A nanobody against a bacterial N-acetyltransferase domain

The surface covered by this nanobody was a patch of β-strands on a bacterial N-acetyltransferase domain-containing protein. Aromatic side chains lay across its middle, and acidic residues projected from the bordering loops and helices.

Target sequence: MALTIRAADAADLPGLRALFLATRRETYPWLAPDSLREADLDAQTEGERLWVALGAGDELAGFVSLWQPDGFIHHLYVGRDWRRQGVARALLRALPGWPATRYRLKCLRRNAAALAFYQACGFVEMGAGTGEDGDYLLLESRGDLPLGAEA

Starting nanobody sequence: QVQLQESGGGLVMTGGSLRLSCAVSGRNLRFYTFAWFRQAPGKEREFVSGMIPYFGFTYSADSVKDRFTISRDKTKNTVYLQMNSLKPEDTAVYYCAASKSLFPSKASSPSDYDYWGQGTQVTVSS

Predicted structure:
Amino acid sequence: MALTIRAADAADLPGLRALFLATRRETYPWLAPDSLREADLDAQTEGERLWVALGAGDELAGFVSLWQPDGFIHHLYVGRDWRRQGVARALLRALPGWPATRYRLKCLRRNAAALAFYQACGFVEMGAGTGEDGDYLLLESRGDLPLGAEA
Amino acid sequence: QVQLQESGGGLVMTGGSLRLSCAVSGRNLRFYTFAWFRQAPGKEREFVSGMIPYFGFTYSADSVKDRFTISRDKTKNTVYLQMNSLKPEDTAVYYCAASKSLFPSKASSPSDYDYWGQGTQVTVSS
Repeated sequence: MALTIRAADAADLPGLRALFLATRRETYPWLAPDSLREADLDAQTEGERLWVALGAGDELAGFVSLWQPDGFIHHLYVGRDWRRQGVARALLRALPGWPATRYRLKCLRRNAAALAFYQACGFVEMGAGTGEDGDYLLLESRGDLPLGAEA
Repeated sequence: QVQLQESGGGLVMTGGSLRLSCAVSGRNLRFYTFAWFRQAPGKEREFVSGMIPYFGFTYSADSVKDRFTISRDKTKNTVYLQMNSLKPEDTAVYYCAASKSLFPSKASSPSDYDYWGQGTQVTVSS
């Protein structure tokens, strides 16, 4: 799979808004249509840095958003047709200072697939709690396995 | 860019209750941590109670954990400190503080907080 990973710029915003909206509609189909808007991306990523993954034909495959003051990964979204093709791993590897710089994220305890993925990327549990979306684990990156790491 | 303003202080009898309010103004507060500190005359500023709203986490100093509760009203952008069973040793100026960090290294240290209110006086009499 040939992916291009780069920092997002203003020209990417229309595609990012569409991907964000489409992914949230898949995740929350019970919500009223007017409760999910493209502008939700802007509110959800205000003050954050974004990187995009582009696939064949420069199609937007996914993105990651980072709250840089804490090294906190807020969003890591991969488009439906791009899943299980290494997009999320490539996005993580593009973060500043990866893998020596440690990053943290929140993952729902019940999301076994995501937990397995983060563990394969070198994340370890460092805490737990309960938030609005349920029980979560707080994970922290502890390195990368260059030759053995596959997404 | 964050401004904090405390209110609700005053004189209260031993055993009484008081609720302090901290009006918070600013943008991008999603990942902020909030805390209350207090300073009695001749003493250093000490931690009272704090919260990390994004994680649903609260924490309090041992001396107040069974009597004081920190909370937040997202719609009014206000942080509260509910103080019950007040004692004369609770007499102090109470400060609201905020940090731009989800992971303060010393949650109880004033050095971890970037923004401070002007304080509100609480006096507990016998």

All structures here were predicted, and every outcome was a computed assessment of the interface, with nothing measured. Residues were numbered sequentially along each chain, not by an antibody scheme.

At the start, the binder's F31, Y54, F55, L102 and F103, drawn from all three CDR loops, surrounded target F72. Binder S101 and L102 hydrogen-bonded to target D70, while binder R27 and K74 formed salt bridges with target E46 and E132. A script made each candidate by applying one or two swaps to the baseline, the best binder up to that point.

1. The first candidate combined F31→L in CDR1 with F103→I in CDR3, and predicted affinity fell sharply. Binder F31 had rested against target W67, F72 and H74, and binder F103 against target D70, F72, R104 and L138. The candidate had no reliable bound structure. Smaller aliphatic groups probably covered this surface less well than flat rings, although the two effects could not be separated.

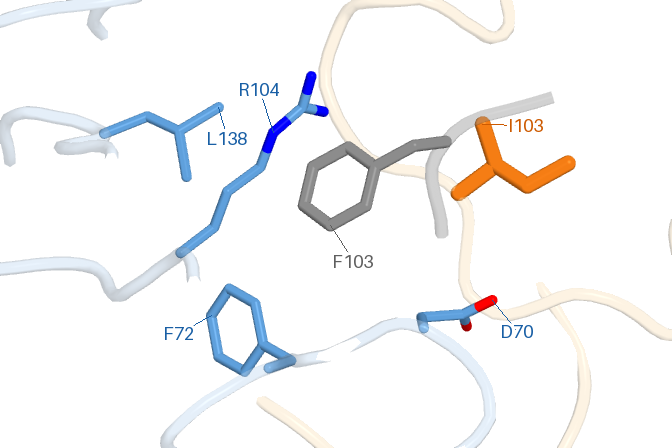
The F103→I swap beside target D70, F72, R104 and L138, with the old side chain gray, the new one orange and target residues blue. These views use one predicted model apiece and draw its polar contacts as dashes; the description keeps to bonds found in a majority of the models.

2. With R30→K in CDR1 and Y54→F in CDR2, computed binding stayed about level, and the baseline was kept. The arginine had hydrogen-bonded to the backbone of target A43 and touched Q44 and H74. Lysine instead bonded to the target's E46 backbone and formed a salt bridge with E48. Phenylalanine preserved the packing on target F72 and K106 and added a backbone hydrogen bond to K106, suggesting that the tyrosine hydroxyl was dispensable.

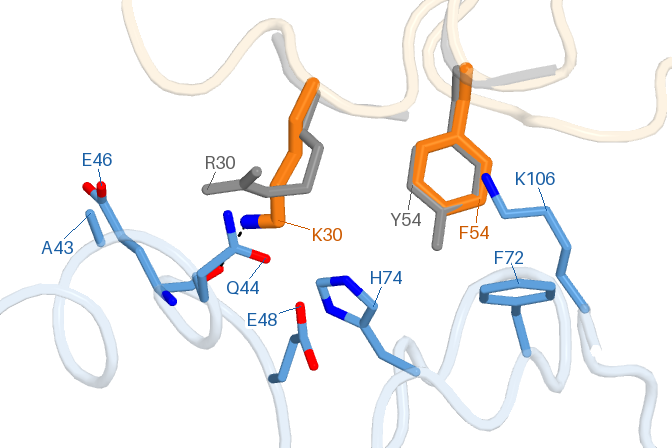
R30→K and Y54→F with target A43, E46, E48, F72 and K106.

3. After F57→K in CDR2, the modelled interaction got stronger, and this candidate became the baseline. Phenylalanine had made no lasting contact with the target, whereas the long, flexible lysine donated a hydrogen bond to the backbone of target A128. Either that bond or the removal of an unused aromatic ring could have contributed.

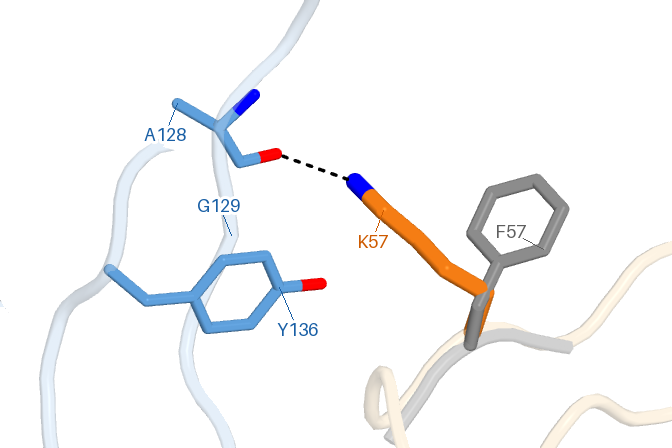
F57→K near target A128, G129 and Y136.

4. Pairing F31→W in CDR1 with F55→L in CDR2 raised predicted affinity, and both swaps entered the baseline. The broader tryptophan ring retained target W67, F72 and H74 and also reached E48. Leucine gave up target L138 but kept F72, K106 and the packing and backbone hydrogen bond with Y136. Binder N28 and L102 gained packing on target W67 and D70, respectively, while binder R30 left target Q44. The pair may have seated the loops better, but neither swap could be credited alone.

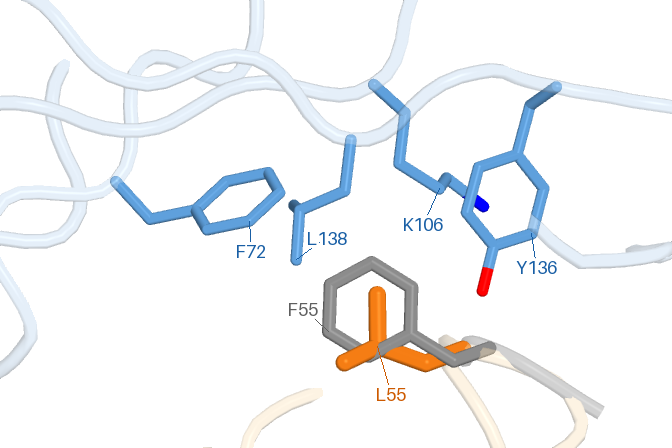
F55→L among target F72, K106, Y136 and L138.

5. Two CDR1 swaps, R30→S and W31→L, made the nanobody much less likely to bind, by the model. Binder R30 had lain against target H74, and binder W31 had spanned target E48, W67, F72 and H74. No convincing complex emerged. Shortening both side chains plausibly left this area uncovered, and as in candidate 1, leucine at position 31 was only one of two changes.

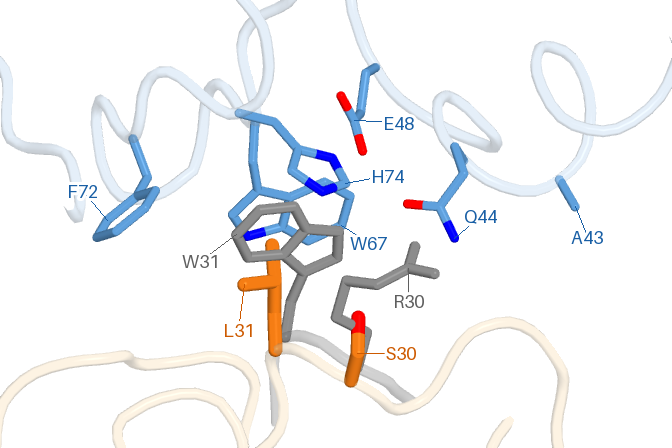
R30→S and W31→L, laid onto the baseline pose, with target E48, W67, F72 and H74.

6. In CDR3, K100→Q and L102→I together gave stronger predicted binding and were carried forward. Lysine had only grazed target W67 and D70, whereas the neutral glutamine settled against W67. Isoleucine kept the backbone hydrogen bond to target D70 and the packing on F72, though it no longer packed on D70, and binder W31 lost target E48. An amide may have suited the indole surface better than a charged amine, or the β-branched isoleucine may have steadied the loop.

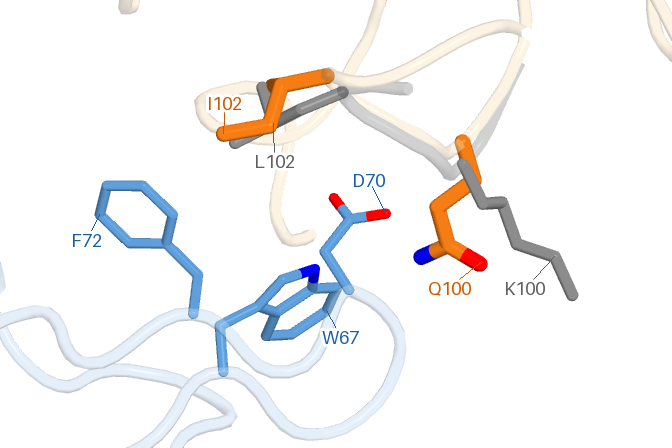
K100→Q and L102→I beside target W67, D70 and F72.

7. The adjacent CDR2 swaps L55→P and G56→S sent computed binding steeply down. Binder L55 had packed on target K106 and Y136 and made a backbone hydrogen bond to Y136, while binder G56 just brushed target T130. The model could not place the candidate with confidence. Proline lacks an amide hydrogen and restricts the backbone, and serine is less flexible than glycine, so either could have distorted the loop.

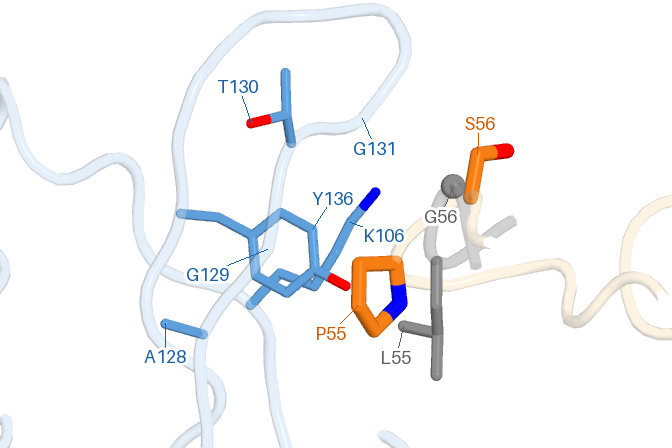
L55→P and G56→S, laid onto the baseline pose, near target K106, T130 and Y136.

8. With Y54→L in CDR2 and F103→V in CDR3, predicted affinity fell. Leucine held on to target F72 and the backbone hydrogen bond to K106, but lost the tyrosine's packing on H74 and K106. Valine scarcely reached target R104, where phenylalanine had also covered D70, F72 and L138. Binder S101 lost its hydrogen bond to target D70. New packing by binder R30 on target Q44 and binder I102 on target D70 apparently did not make up for the two missing rings.

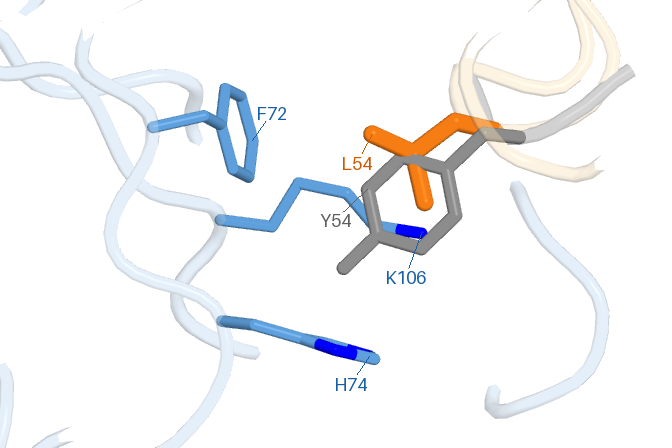
Y54→L beside target F72, H74 and K106.

9. Combining R30→Y in CDR1 with L55→K in CDR2 made the modelled interaction far weaker. No dependable pose remained to show what became of the arginine's contact with target H74 or the leucine's with target K106 and Y136. A lysine near K106 might have been repelled, and a rigid tyrosine might have fitted poorly near H74, but this candidate could not distinguish the two.

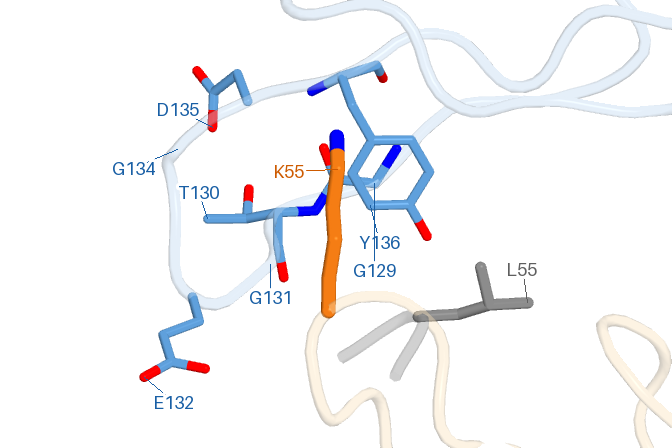
L55→K, laid onto the baseline pose, near target T130, E132, D135 and Y136.

10. For W31→F in CDR1 with I102→R in CDR3, predicted binding was much weaker. Phenylalanine still met target W67, F72 and H74. Arginine, however, lost the packing on target F72 and the backbone hydrogen bond to D70, barely approaching that acid despite its opposite charge. Binder L55 and Q100 also came away from target K106 and W67, respectively, while binder N28 gained target E46. The contacts suggested a poor fit for arginine, though the smaller ring at 31 may also have mattered.

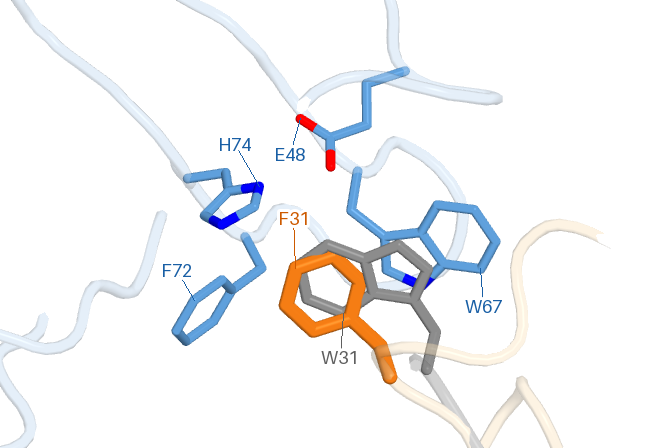
W31→F with target E48, W67, F72 and H74.

11. The single CDR1 swap R30→H lowered computed binding. Arginine had packed against target H74, whereas histidine made only glancing contact with H74 and E48. Shorter and mostly uncharged, it probably lacked the reach and the attraction to nearby acids that arginine and lysine shared.

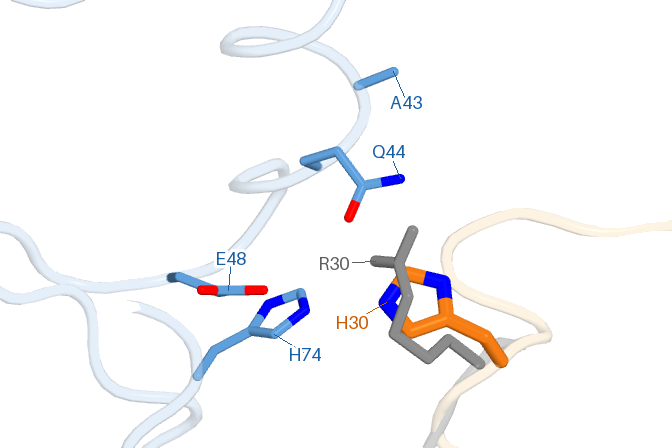
R30→H near target A43, Q44, E48 and H74.

12. With Y54→R alone in CDR2, the candidate was less likely to bind, by the model. Arginine packed on and hydrogen-bonded to target H74 and kept the backbone bond to K106. However, it lost the ring's packing on target F72 and K106 and brought a positive charge close to that lysine. Binder R30 also left target H74, while binder I102 gained packing on target D70. Repulsion and lost ring contact probably outweighed the new hydrogen bond.

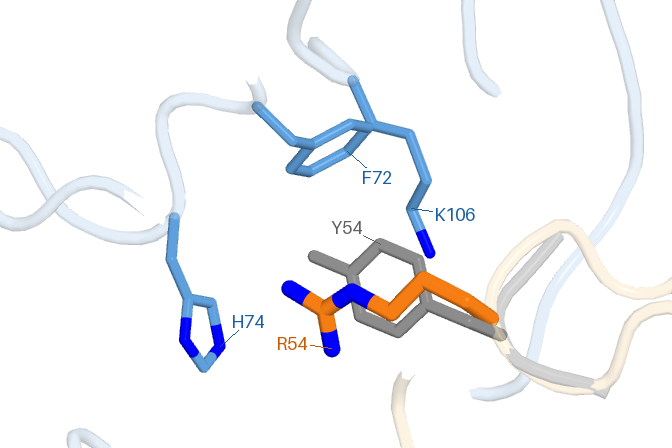
Y54→R beside target F72, H74 and K106.

13. On its own, R30→Y in CDR1 caused a large fall in predicted affinity. The arginine's contact with target H74 gave way to no trustworthy arrangement of the two proteins. A bulky, neutral ring appeared a poor substitute for a flexible, basic chain here. This swap was therefore sufficient for a loss like that of candidate 9, leaving the effect of L55→K unresolved.

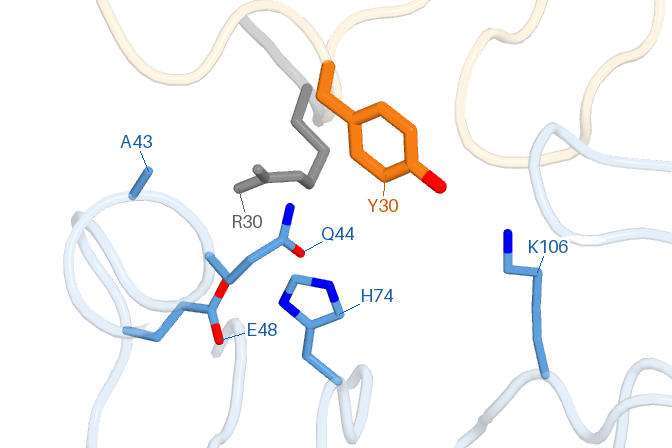
R30→Y, laid onto the baseline pose, near target Q44, E48, H74 and K106.

14. When L55→F in CDR2 accompanied I102→G in CDR3, computed binding dropped heavily. The baseline had held target K106 and Y136 through binder L55, and target D70 and F72 through binder I102, but the candidate found no well-defined position. Phenylalanine at 55 had been accommodated in the starting design, so suspicion fell mainly on glycine, which removed a hydrophobic side chain and could have loosened the loop.

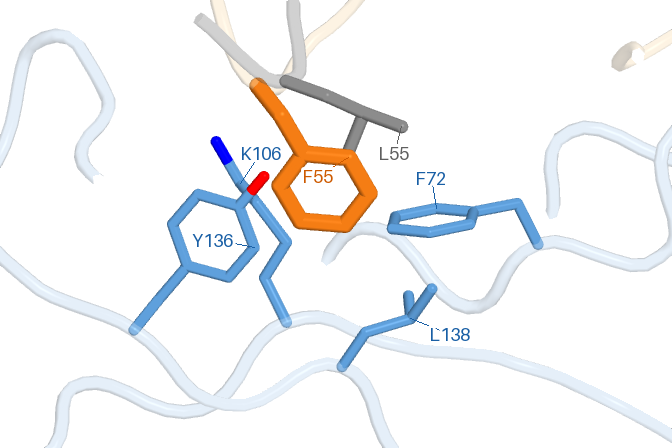
L55→F, laid onto the baseline pose, among target F72, K106, Y136 and L138.

15. The CDR2 swap K57→I left predicted binding essentially unchanged, and lysine stayed in the baseline. Isoleucine could not make the hydrogen bond to the target's A128 backbone and formed no persistent contact in its place. The bond thus seemed to matter little. The gain in candidate 3 may have come from removing phenylalanine, though the contacts did not show why.

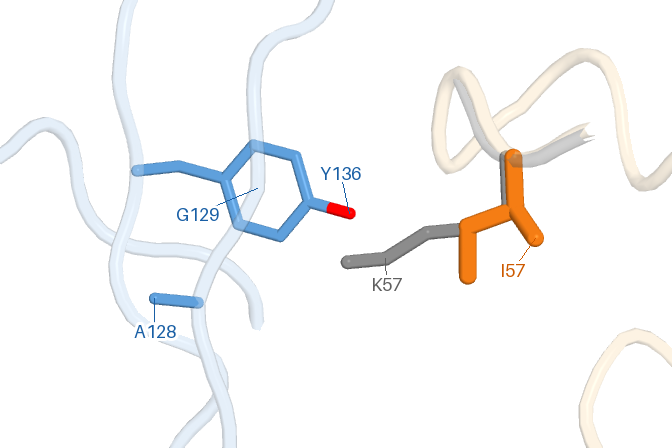
K57→I near target A128, G129 and Y136.

16. With Y54→W in CDR2, the modelled interaction became much weaker. Tyrosine had fitted against target F72, H74 and K106, with a backbone hydrogen bond to K106, but tryptophan yielded no credible bound structure. Since phenylalanine had been tolerated, the site probably accepted a single ring and lacked room for a fused pair.

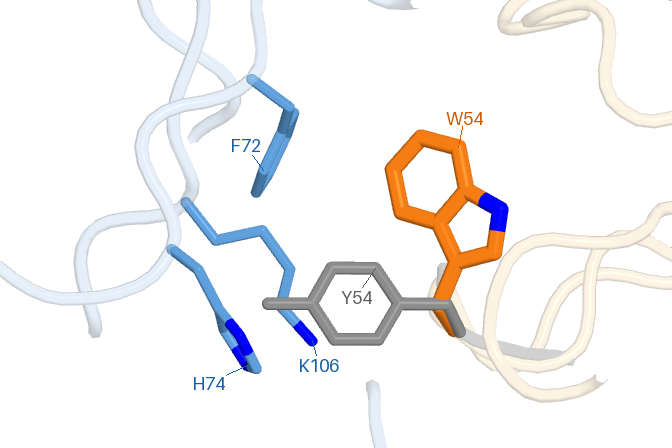
Y54→W, laid onto the baseline pose, beside target F72, H74 and K106.

17. Restoring the original residues through W31→F in CDR1 and L55→F in CDR2 sharply lowered predicted affinity. Binder F31 touched the same target residues as tryptophan, W67, F72 and H74, and binder F55 added target F72 and L138 to the leucine's contacts. Binder N28 shifted from target W67 to E46, and binder R30 regained target Q44. These contacts did not explain the loss, but the result agreed with candidate 4 in favoring W31 and L55 as a pair.

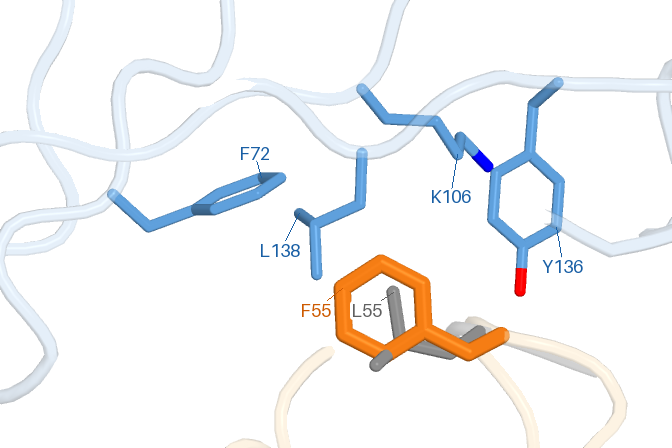
L55→F with target F72, K106, Y136 and L138.

The best design overall was candidate 6, carrying F31→W, F55→L, F57→K, K100→Q and L102→I. Its predicted binding was far stronger than that of the starting nanobody, and its interface was modelled with confidence.

Final nanobody sequence: QVQLQESGGGLVMTGGSLRLSCAVSGRNLRWYTFAWFRQAPGKEREFVSGMIPYLGKTYSADSVKDRFTISRDKTKNTVYLQMNSLKPEDTAVYYCAASQSIFPSKASSPSDYDYWGQGTQVTVSS

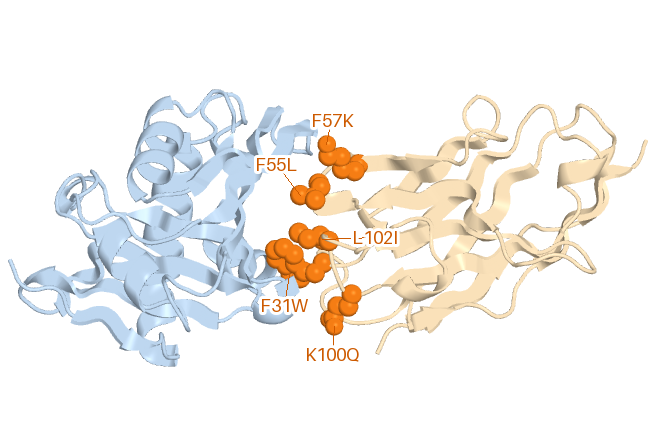
The whole final complex, with the target pale blue, the binder pale orange and the side chains that differ from the start as orange spheres.

The predictions favored a binder that covered target W67, F72 and H74 with closely fitting side chains. That meant tryptophan at binder position 31, paired with leucine at 55 against target K106 and Y136, and a single aromatic ring at 54. In CDR3 they favored glutamine at 100 on target W67, isoleucine at 102 on target F72, and phenylalanine at 103 reaching target R104 and L138, although these were only changed in pairs. Binder position 30 suited a long, basic side chain, while 57 accepted lysine or isoleucine.

Around this center, the favored design kept hydrogen bonds from binder S101 and I102 to target D70, and backbone bonds from binder Y54 and L55 to target K106 and Y136. It also retained the untested salt bridges from binder R27 and K74 to target E46 and E132. The clearest things to avoid, by the model, were histidine or tyrosine at binder position 30 and arginine or tryptophan at 54. Paired swaps also argued, less directly, against aliphatic residues at 31 or 103, proline at 55, and glycine or arginine at 102.